# Side-chain replacements in a minibinder against an Alteromonadales STAS/SEC14 domain-containing protein

Target sequence: MKQHGSYQLELRDRTIIVRFTAAWNRETAESMCRDFLELAQTLAAKPWACLVDLRDWGLGGPEVMEPIFEVNHWCAANNQQFEAVVCSKQLQQFFIQQLHTALPNTESRFFETEAEALDWLNDKGFC

Starting binder sequence: SLKELYKRLMKLIAEMFYEHPDEFEGFAETFEEIADAIKEGGDEEEIKKRIDELEEAYEKVKAQ

Modelled complex:
Amino acid sequence: MKQHGSYQLELRDRTIIVRFTAAWNRETAESMCRDFLELAQTLAAKPWACLVDLRDWGLGGPEVMEPIFEVNHWCAANNQQFEAVVCSKQLQQFFIQQLHTALPNTESRFFETEAEALDWLNDKGFC
Amino acid sequence: SLKELYKRLMKLIAEMFYEHPDEFEGFAETFEEIADAIKEGGDEEEIKKRIDELEEAYEKVKAQ
Repeated sequence: MKQHGSYQLELRDRTIIVRFTAAWNRETAESMCRDFLELAQTLAAKPWACLVDLRDWGLGGPEVMEPIFEVNHWCAANNQQFEAVVCSKQLQQFFIQQLHTALPNTESRFFETEAEALDWLNDKGFC
Repeated sequence: SLKELYKRLMKLIAEMFYEHPDEFEGFAETFEEIADAIKEGGDEEEIKKRIDELEEAYEKVKAQ
């Protein structure tokens, strides 16, 4: 099946910035998870943070959620301290909140703009 | 209450997404509109009516 949707990953000091675009299928979710973990493993020994930009994300089917949930379990065990989520839709926020149940000790917060999210992470010593 | 209506809406969204994903996209905009109305403190009776109608439409999908 053809990959639908896309993502961008950027490492900025000890903060991973990831942007989701369009509706995803399983192949896109699994690809993002592999690439994300490759970056996150380089940070795992010390505290790190994540910014997730969902403003252009169209979700996908339920098969998208499980790989992301499993990545969150790994992140929780490997020193992720903060997650800033930039979203524009209630559905985006709802489904990400469900995935955050795997991150019980990571402080997360939702923002409407990237500038606000970056300010928050900067105040925490990241970005 | 608006809080209870929100919980009802989110439960419906989650059920539809996981059990009837092919039909979910057709309801997504309506879900967003109702969720926004709740967040803005809209009229509870109108919001309940919209959720009732949405649930009825979903029940028809389930019956197919």

The site on the target, a STAS/SEC14 domain-containing protein from Alteromonadales, comprised two stretches. In one, a loop of Leu59, Gly60 and Gly61 led into a helix bearing Pro62 and Met65. In the other, the loop residue Lys89 preceded the helical residues Gln90, Leu91, Phe94 and Phe95. All structures and binding effects described here were computed, not measured.

The 64-residue binder met this largely nonpolar surface with Met10, Ile13, Ala14, Phe17 and Tyr18 of helix 1, and Pro21, Phe24, Glu32 and Ala35 of helix 2. Each mutant was made from, and compared with, the best design up to that point, termed the template.

## The aromatic residues of helix 1

Tyr18 to Glu was predicted to be strongly deleterious. The tyrosine had rested against target Pro62, whereas the mutant could not be placed reliably on the target. A charged carboxylate was probably a poor substitute for an aromatic face beside the proline ring.

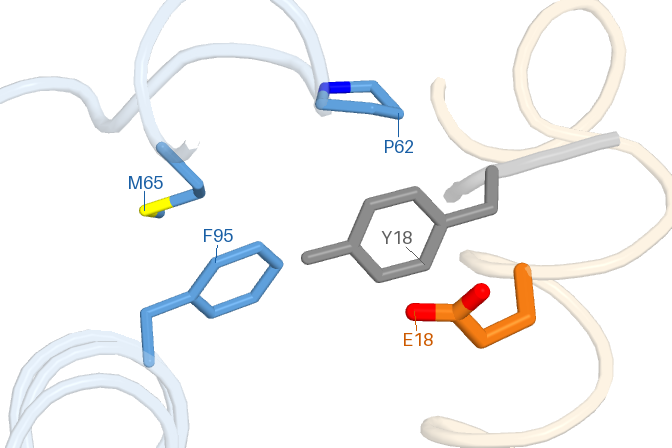
Tyr18 to Glu, with the old side chain in gray, the new one in orange, and target Pro62, Met65 and Phe95 in blue. These views use one predicted model apiece and draw its polar contacts as dashes; the text counts only contacts that most of the models share.

Phe17 to Leu scored far below the template. The phenyl ring had lain against target Gly60, Gly61, Pro62, Met65 and Phe95, and no dependable binding mode emerged without it. Glycines leave their backbone accessible, which may have suited a flat ring better than branched leucine.

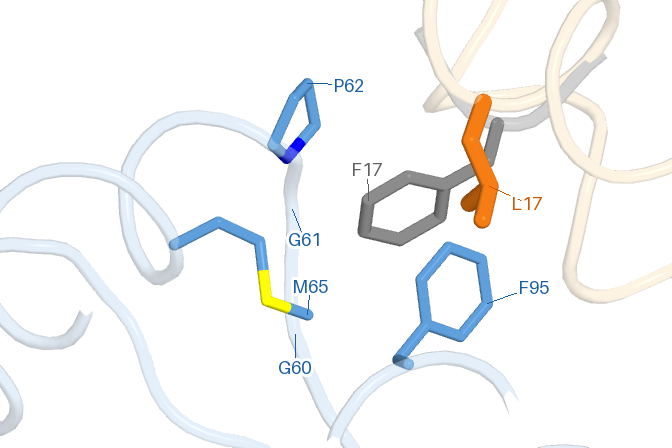
Phe17 to Leu, overlaid on the template pose with target Gly60, Gly61, Pro62, Met65 and Phe95.

## Helix 2 and the target segment around Leu91

With Ala28 to Leu, predicted binding was much weaker. This helix 2 alanine had only grazed target Leu91, and the mutant's placement was uncertain. There may have been too little room for a larger side chain.

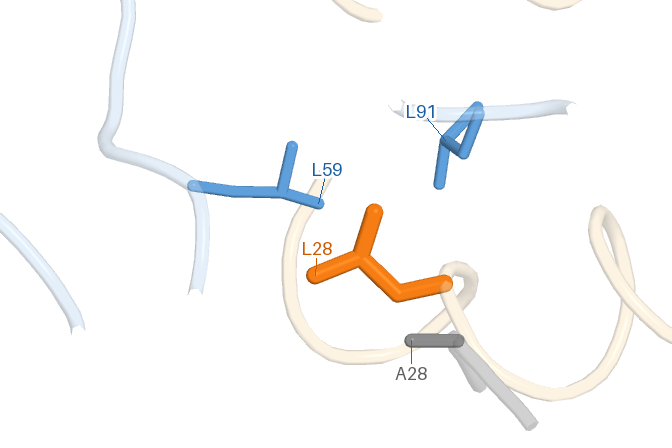
Ala28 to Leu, with target Leu59 and Leu91.

Glu32 to Thr was expected to reduce affinity sharply. The glutamate had contacted target Lys89, Gln90 and Leu91 and hydrogen-bonded to the backbone of Gln90 and Leu91, as carboxylates often do with the free amide groups at the start of a helix. Threonine, which gave no trustworthy complex, was probably too short to do the same.

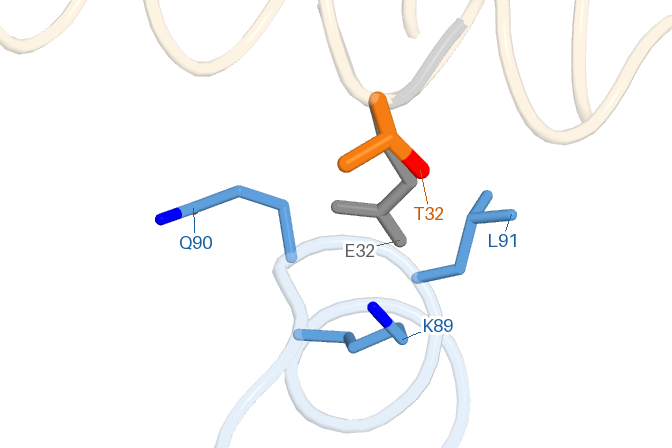
Glu32 to Thr, overlaid on the template pose with target Lys89, Gln90 and Leu91.

Glu32 to Arg was far inferior by the score, and its interface was left undefined. Arginine had ample reach, but its side chain could not accept hydrogen bonds from backbone amides as glutamate had. Its positive charge may also have been unwelcome near target Lys89.

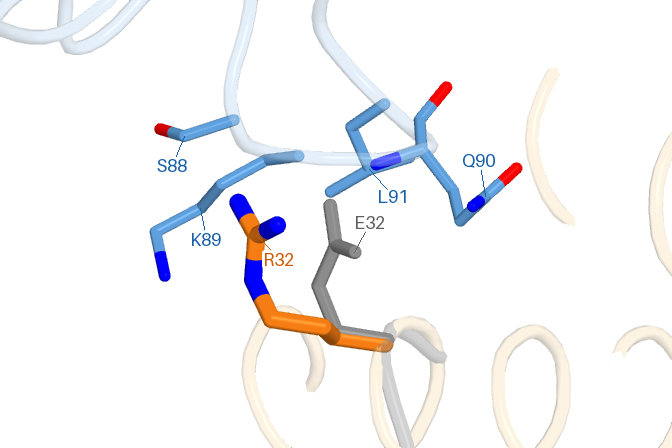
Glu32 to Arg, overlaid on the template pose with target Ser88, Lys89, Gln90 and Leu91.

## The Pro62 contact and helix 3

Tyr18 to Met, in helix 1, scored below the template. Methionine only brushed target Pro62, against which tyrosine had packed. A flexible nonpolar chain apparently made up for just part of the ring's surface.

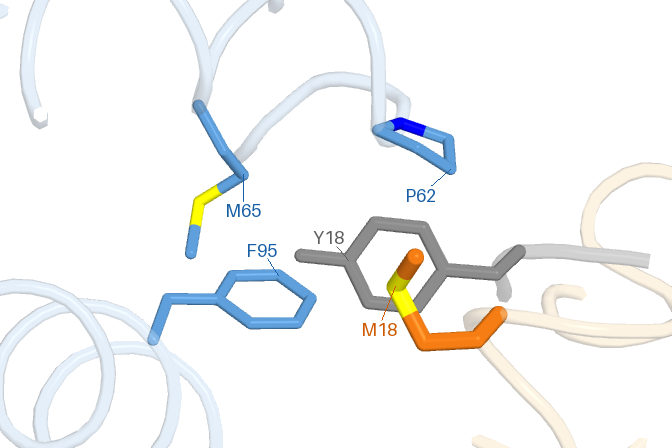
Tyr18 to Met, with target Pro62, Met65 and Phe95.

Lys49 to Glu was predicted to be neutral and was not retained. Neither residue at this helix 3 position kept up any contact with the target, which plausibly explained why reversing the charge mattered so little.

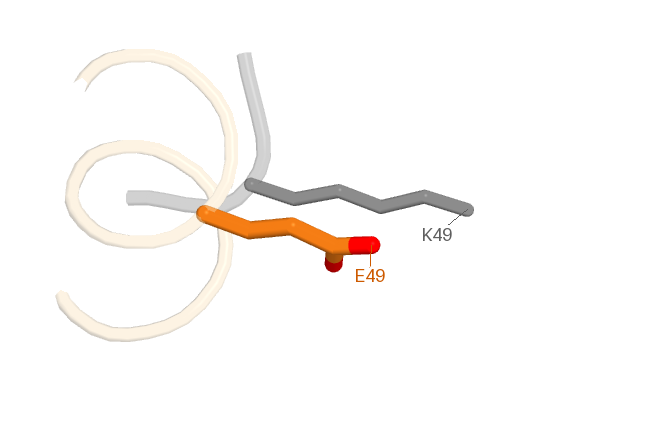
Lys49 to Glu, with no target residue near enough to be drawn.

## The target-facing sides of helices 1 and 2

For Phe24 to His, predicted binding was far weaker. The phenylalanine, in helix 2, had leaned on target Leu91, and the mutant had no credible docked arrangement. Histidine preserved a ring but was probably too polar for this environment.

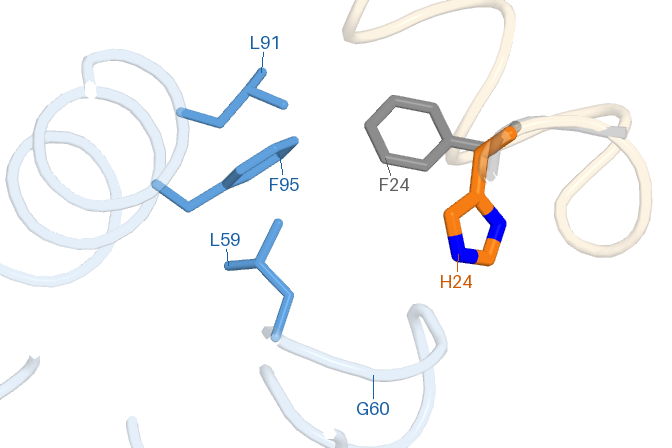
Phe24 to His, overlaid on the template pose with target Leu59, Gly60, Leu91 and Phe95.

Glu32 to Tyr scored far below the template. No reliable complex was obtained, suggesting that a bulky phenol could not stand in for the carboxylate at the backbone of target Gln90 and Leu91.

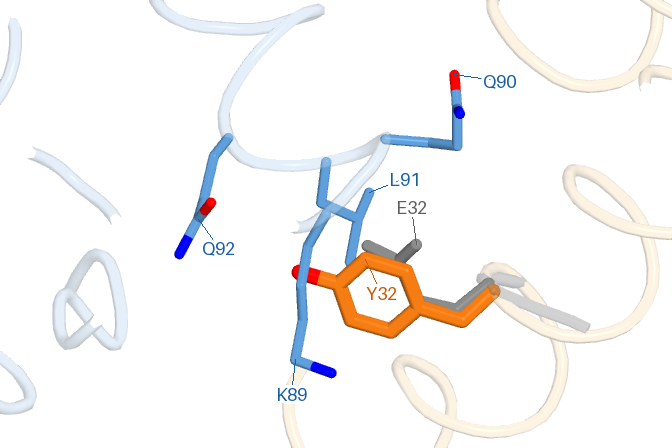
Glu32 to Tyr, overlaid on the template pose with target Lys89, Gln90, Leu91 and Gln92.

Lys39 to Glu, further along helix 2, was predicted to be highly deleterious. The lysine had made only glancing contact with target Gln90 and Glu112, too little to explain the result by packing, and the mutant's position was unresolved. Repulsion between the new glutamate and Glu112 was one possible cause.

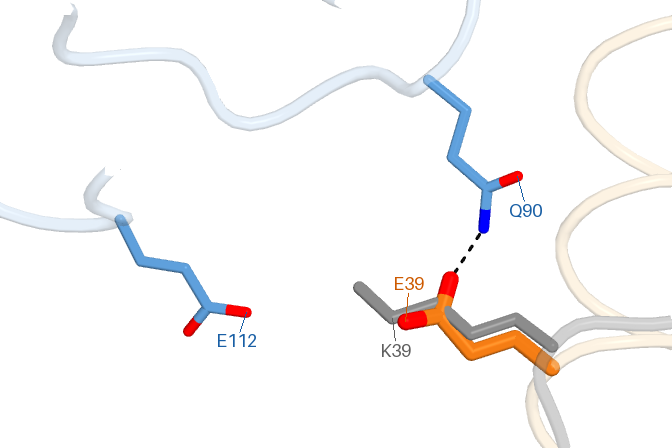
Lys39 to Glu, with target Gln90 and Glu112.

Phe17 to Met was expected to reduce affinity greatly. The ring had bridged the target's glycine loop and Phe95 from helix 1, while methionine yielded no well-defined interface. As with leucine, nonpolar character alone seemed insufficient.

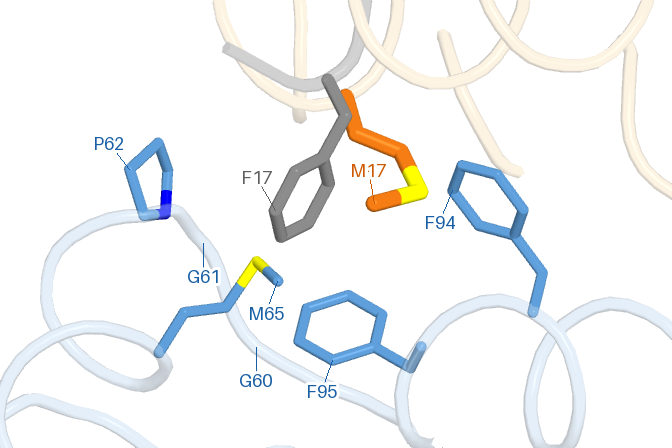
Phe17 to Met, with target Gly60, Gly61, Pro62, Met65, Phe94 and Phe95.

The Phe17 to Thr mutant was much inferior by the score and could not be positioned with confidence. Small and partly polar, threonine presumably left bare much of the target surface that the ring had covered around Pro62, Met65 and Phe95.

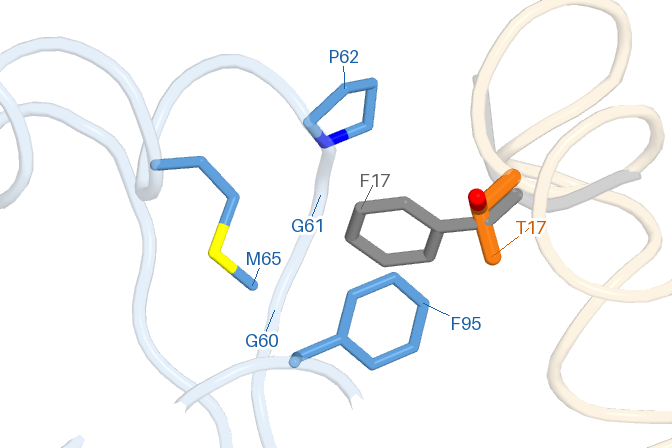
Phe17 to Thr, overlaid on the template pose with target Gly60, Gly61, Pro62, Met65 and Phe95.

Glu32 to Trp made predicted binding far weaker, with no convincing bound orientation. Side chains of very different size and charge had now fared alike here, pointing to the lost carboxylate and its hydrogen bonds to the target backbone as the likely common cause.

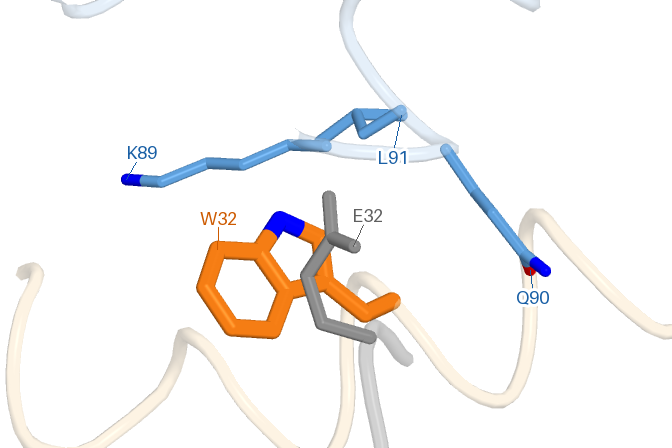
Glu32 to Trp, with target Lys89, Gln90 and Leu91.

Phe24 to Ile scored about level with the template and was not adopted. Isoleucine gave up the contact with target Leu91 and made no other lasting one. Elsewhere, binder Phe17 gained contact with target Phe94, while binder Met10 and Tyr18 lost their packing against target Phe94 and Pro62, respectively. The interface appeared able to adjust around a nonpolar residue at position 24.

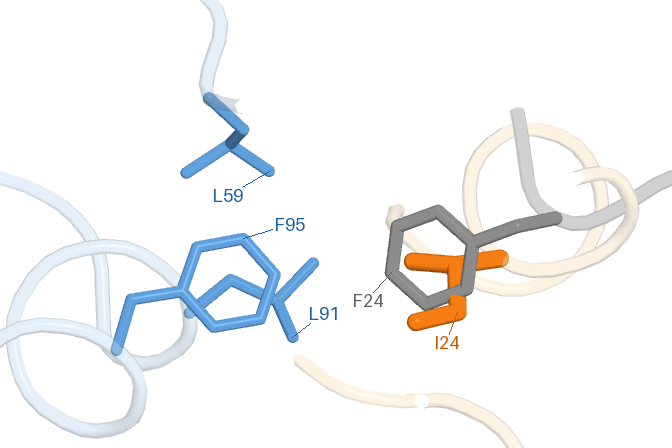
Phe24 to Ile, with target Leu59, Leu91 and Phe95.

Ala35 to Ile was predicted to be beneficial, and this mutant became the template. Like alanine, the isoleucine in helix 2 sat against target Gln90. Binder Lys39, one turn away, now packed against that glutamine and hydrogen-bonded to it. The larger side chain may have helped hold Gln90 within reach of the lysine.

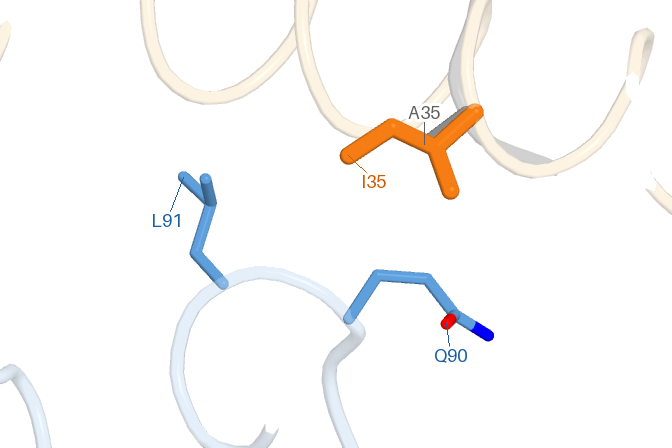
Ala35 to Ile, with target Gln90 and Leu91.

## The surface around target Phe95

Phe24 to His, made this time with Ile35 present, scored far below the template. The phenylalanine had contacted both Leu91 and Phe95 of the target in this background, and histidine again left the binding mode uncertain. Given the tolerance of isoleucine, polarity seemed a likelier cause than reduced size.

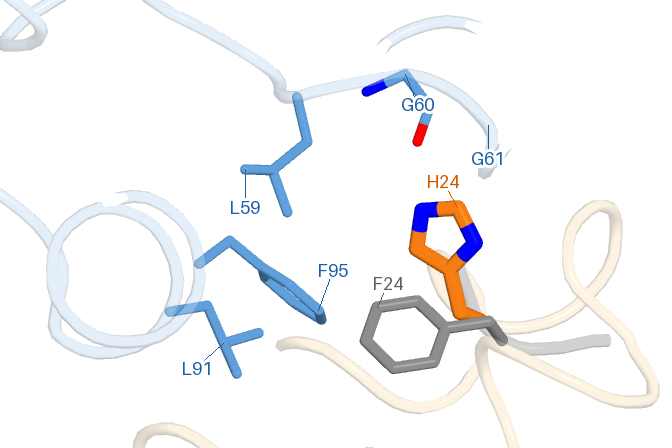
Phe24 to His, overlaid on the template pose with target Leu59, Gly60, Gly61, Leu91 and Phe95.

Phe17 to Trp was predicted to be strongly deleterious. Tryptophan kept the contacts with target Gly61, Pro62, Met65 and Phe95, and exchanged packing against Gly60 for a hydrogen bond to its backbone. Binder Ile13, however, lost its contact with target Phe95. The larger ring may have disturbed neighboring packing at a cost that the new hydrogen bond could not repay.

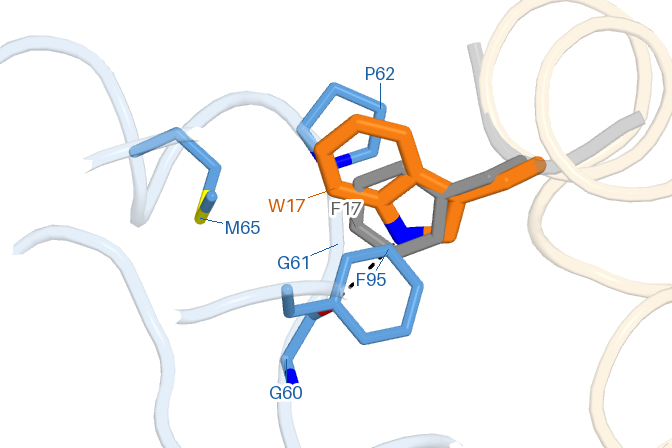
Phe17 to Trp, with target Gly60, Gly61, Pro62, Met65 and Phe95.

Ile13 to Val, in helix 1, was expected to enhance affinity and joined Ile35 in the template. Valine touched target Leu91, Phe94 and Phe95 just as isoleucine had, so the contacts did not explain the gain. A slightly smaller side chain may simply have fitted with less strain.

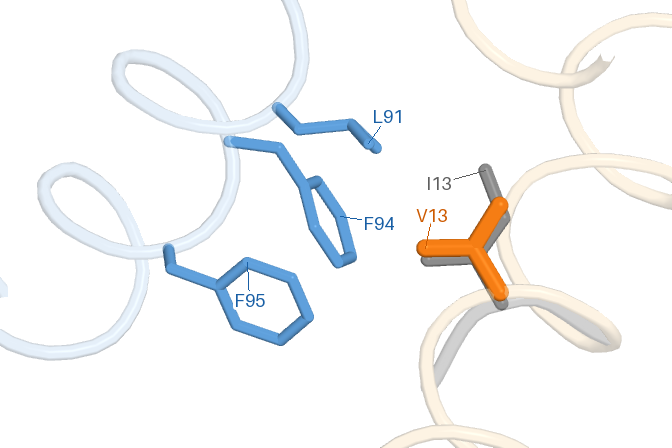
Ile13 to Val, with target Leu91, Phe94 and Phe95.

Tyr18 to Val was far inferior to the template by the score. The mutant gave no dependable complex, perhaps because short, branched valine could not reach target Pro62 as the tyrosine ring had.

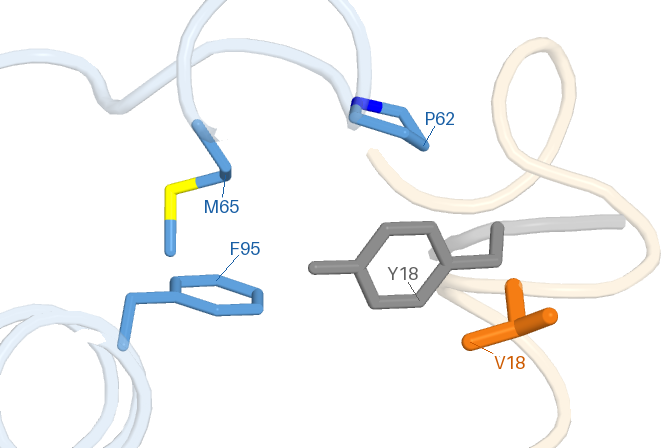
Tyr18 to Val, with target Pro62, Met65 and Phe95.

## The interface as a whole

The best design carried Ala35 to Ile and Ile13 to Val. It scored far above the starting binder, and its interface was modelled with confidence.

Final binder sequence: SLKELYKRLMKLVAEMFYEHPDEFEGFAETFEEIIDAIKEGGDEEEIKKRIDELEEAYEKVKAQ

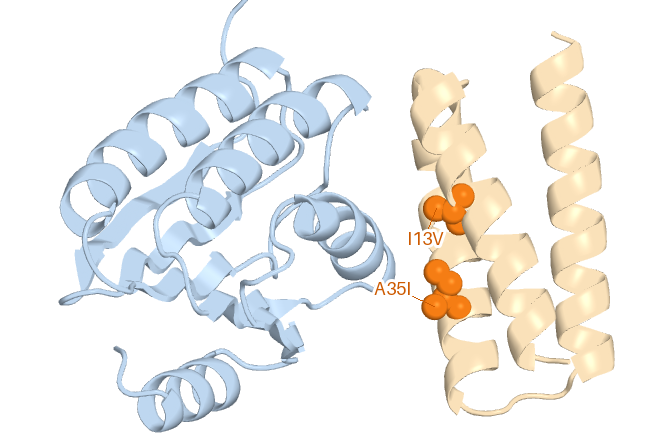
The final complex, with the target in pale blue, the binder in pale orange, and the side chains from Ile13 to Val and Ala35 to Ile as orange spheres.

On the target's nonpolar surface, the predictions favored phenylalanine at binder position 17, against target Gly61, Pro62, Met65 and Phe95, and tyrosine at 18, which shared target Pro62 with binder Pro21. They preferred valine to isoleucine at 13, facing target Leu91, Phe94 and Phe95, and a nonpolar residue at 24, where phenylalanine and isoleucine were comparable. Binder Met10 and Ala14 on target Phe94, and binder Phe31 on target Leu91, completed this patch, although they, like Pro21, were never varied.

Around target Gln90, the predictions favored glutamate at binder position 32, hydrogen-bonded to the backbone of Gln90 and Leu91, together with isoleucine at 35 and lysine at 39. In the final model, binder Lys39 and the untested Asp36 both hydrogen-bonded to Gln90.

The predictions argued against smaller, aliphatic or larger substitutes for Phe17, removal of the ring at 18, histidine at 24, the bulk of leucine at 28, loss of the carboxylate at 32, and a negative charge at 39. They favored keeping the helix 1 rings and the glutamate anchor intact while adjusting the size of the aliphatic side chains one turn away, at 13 and 35.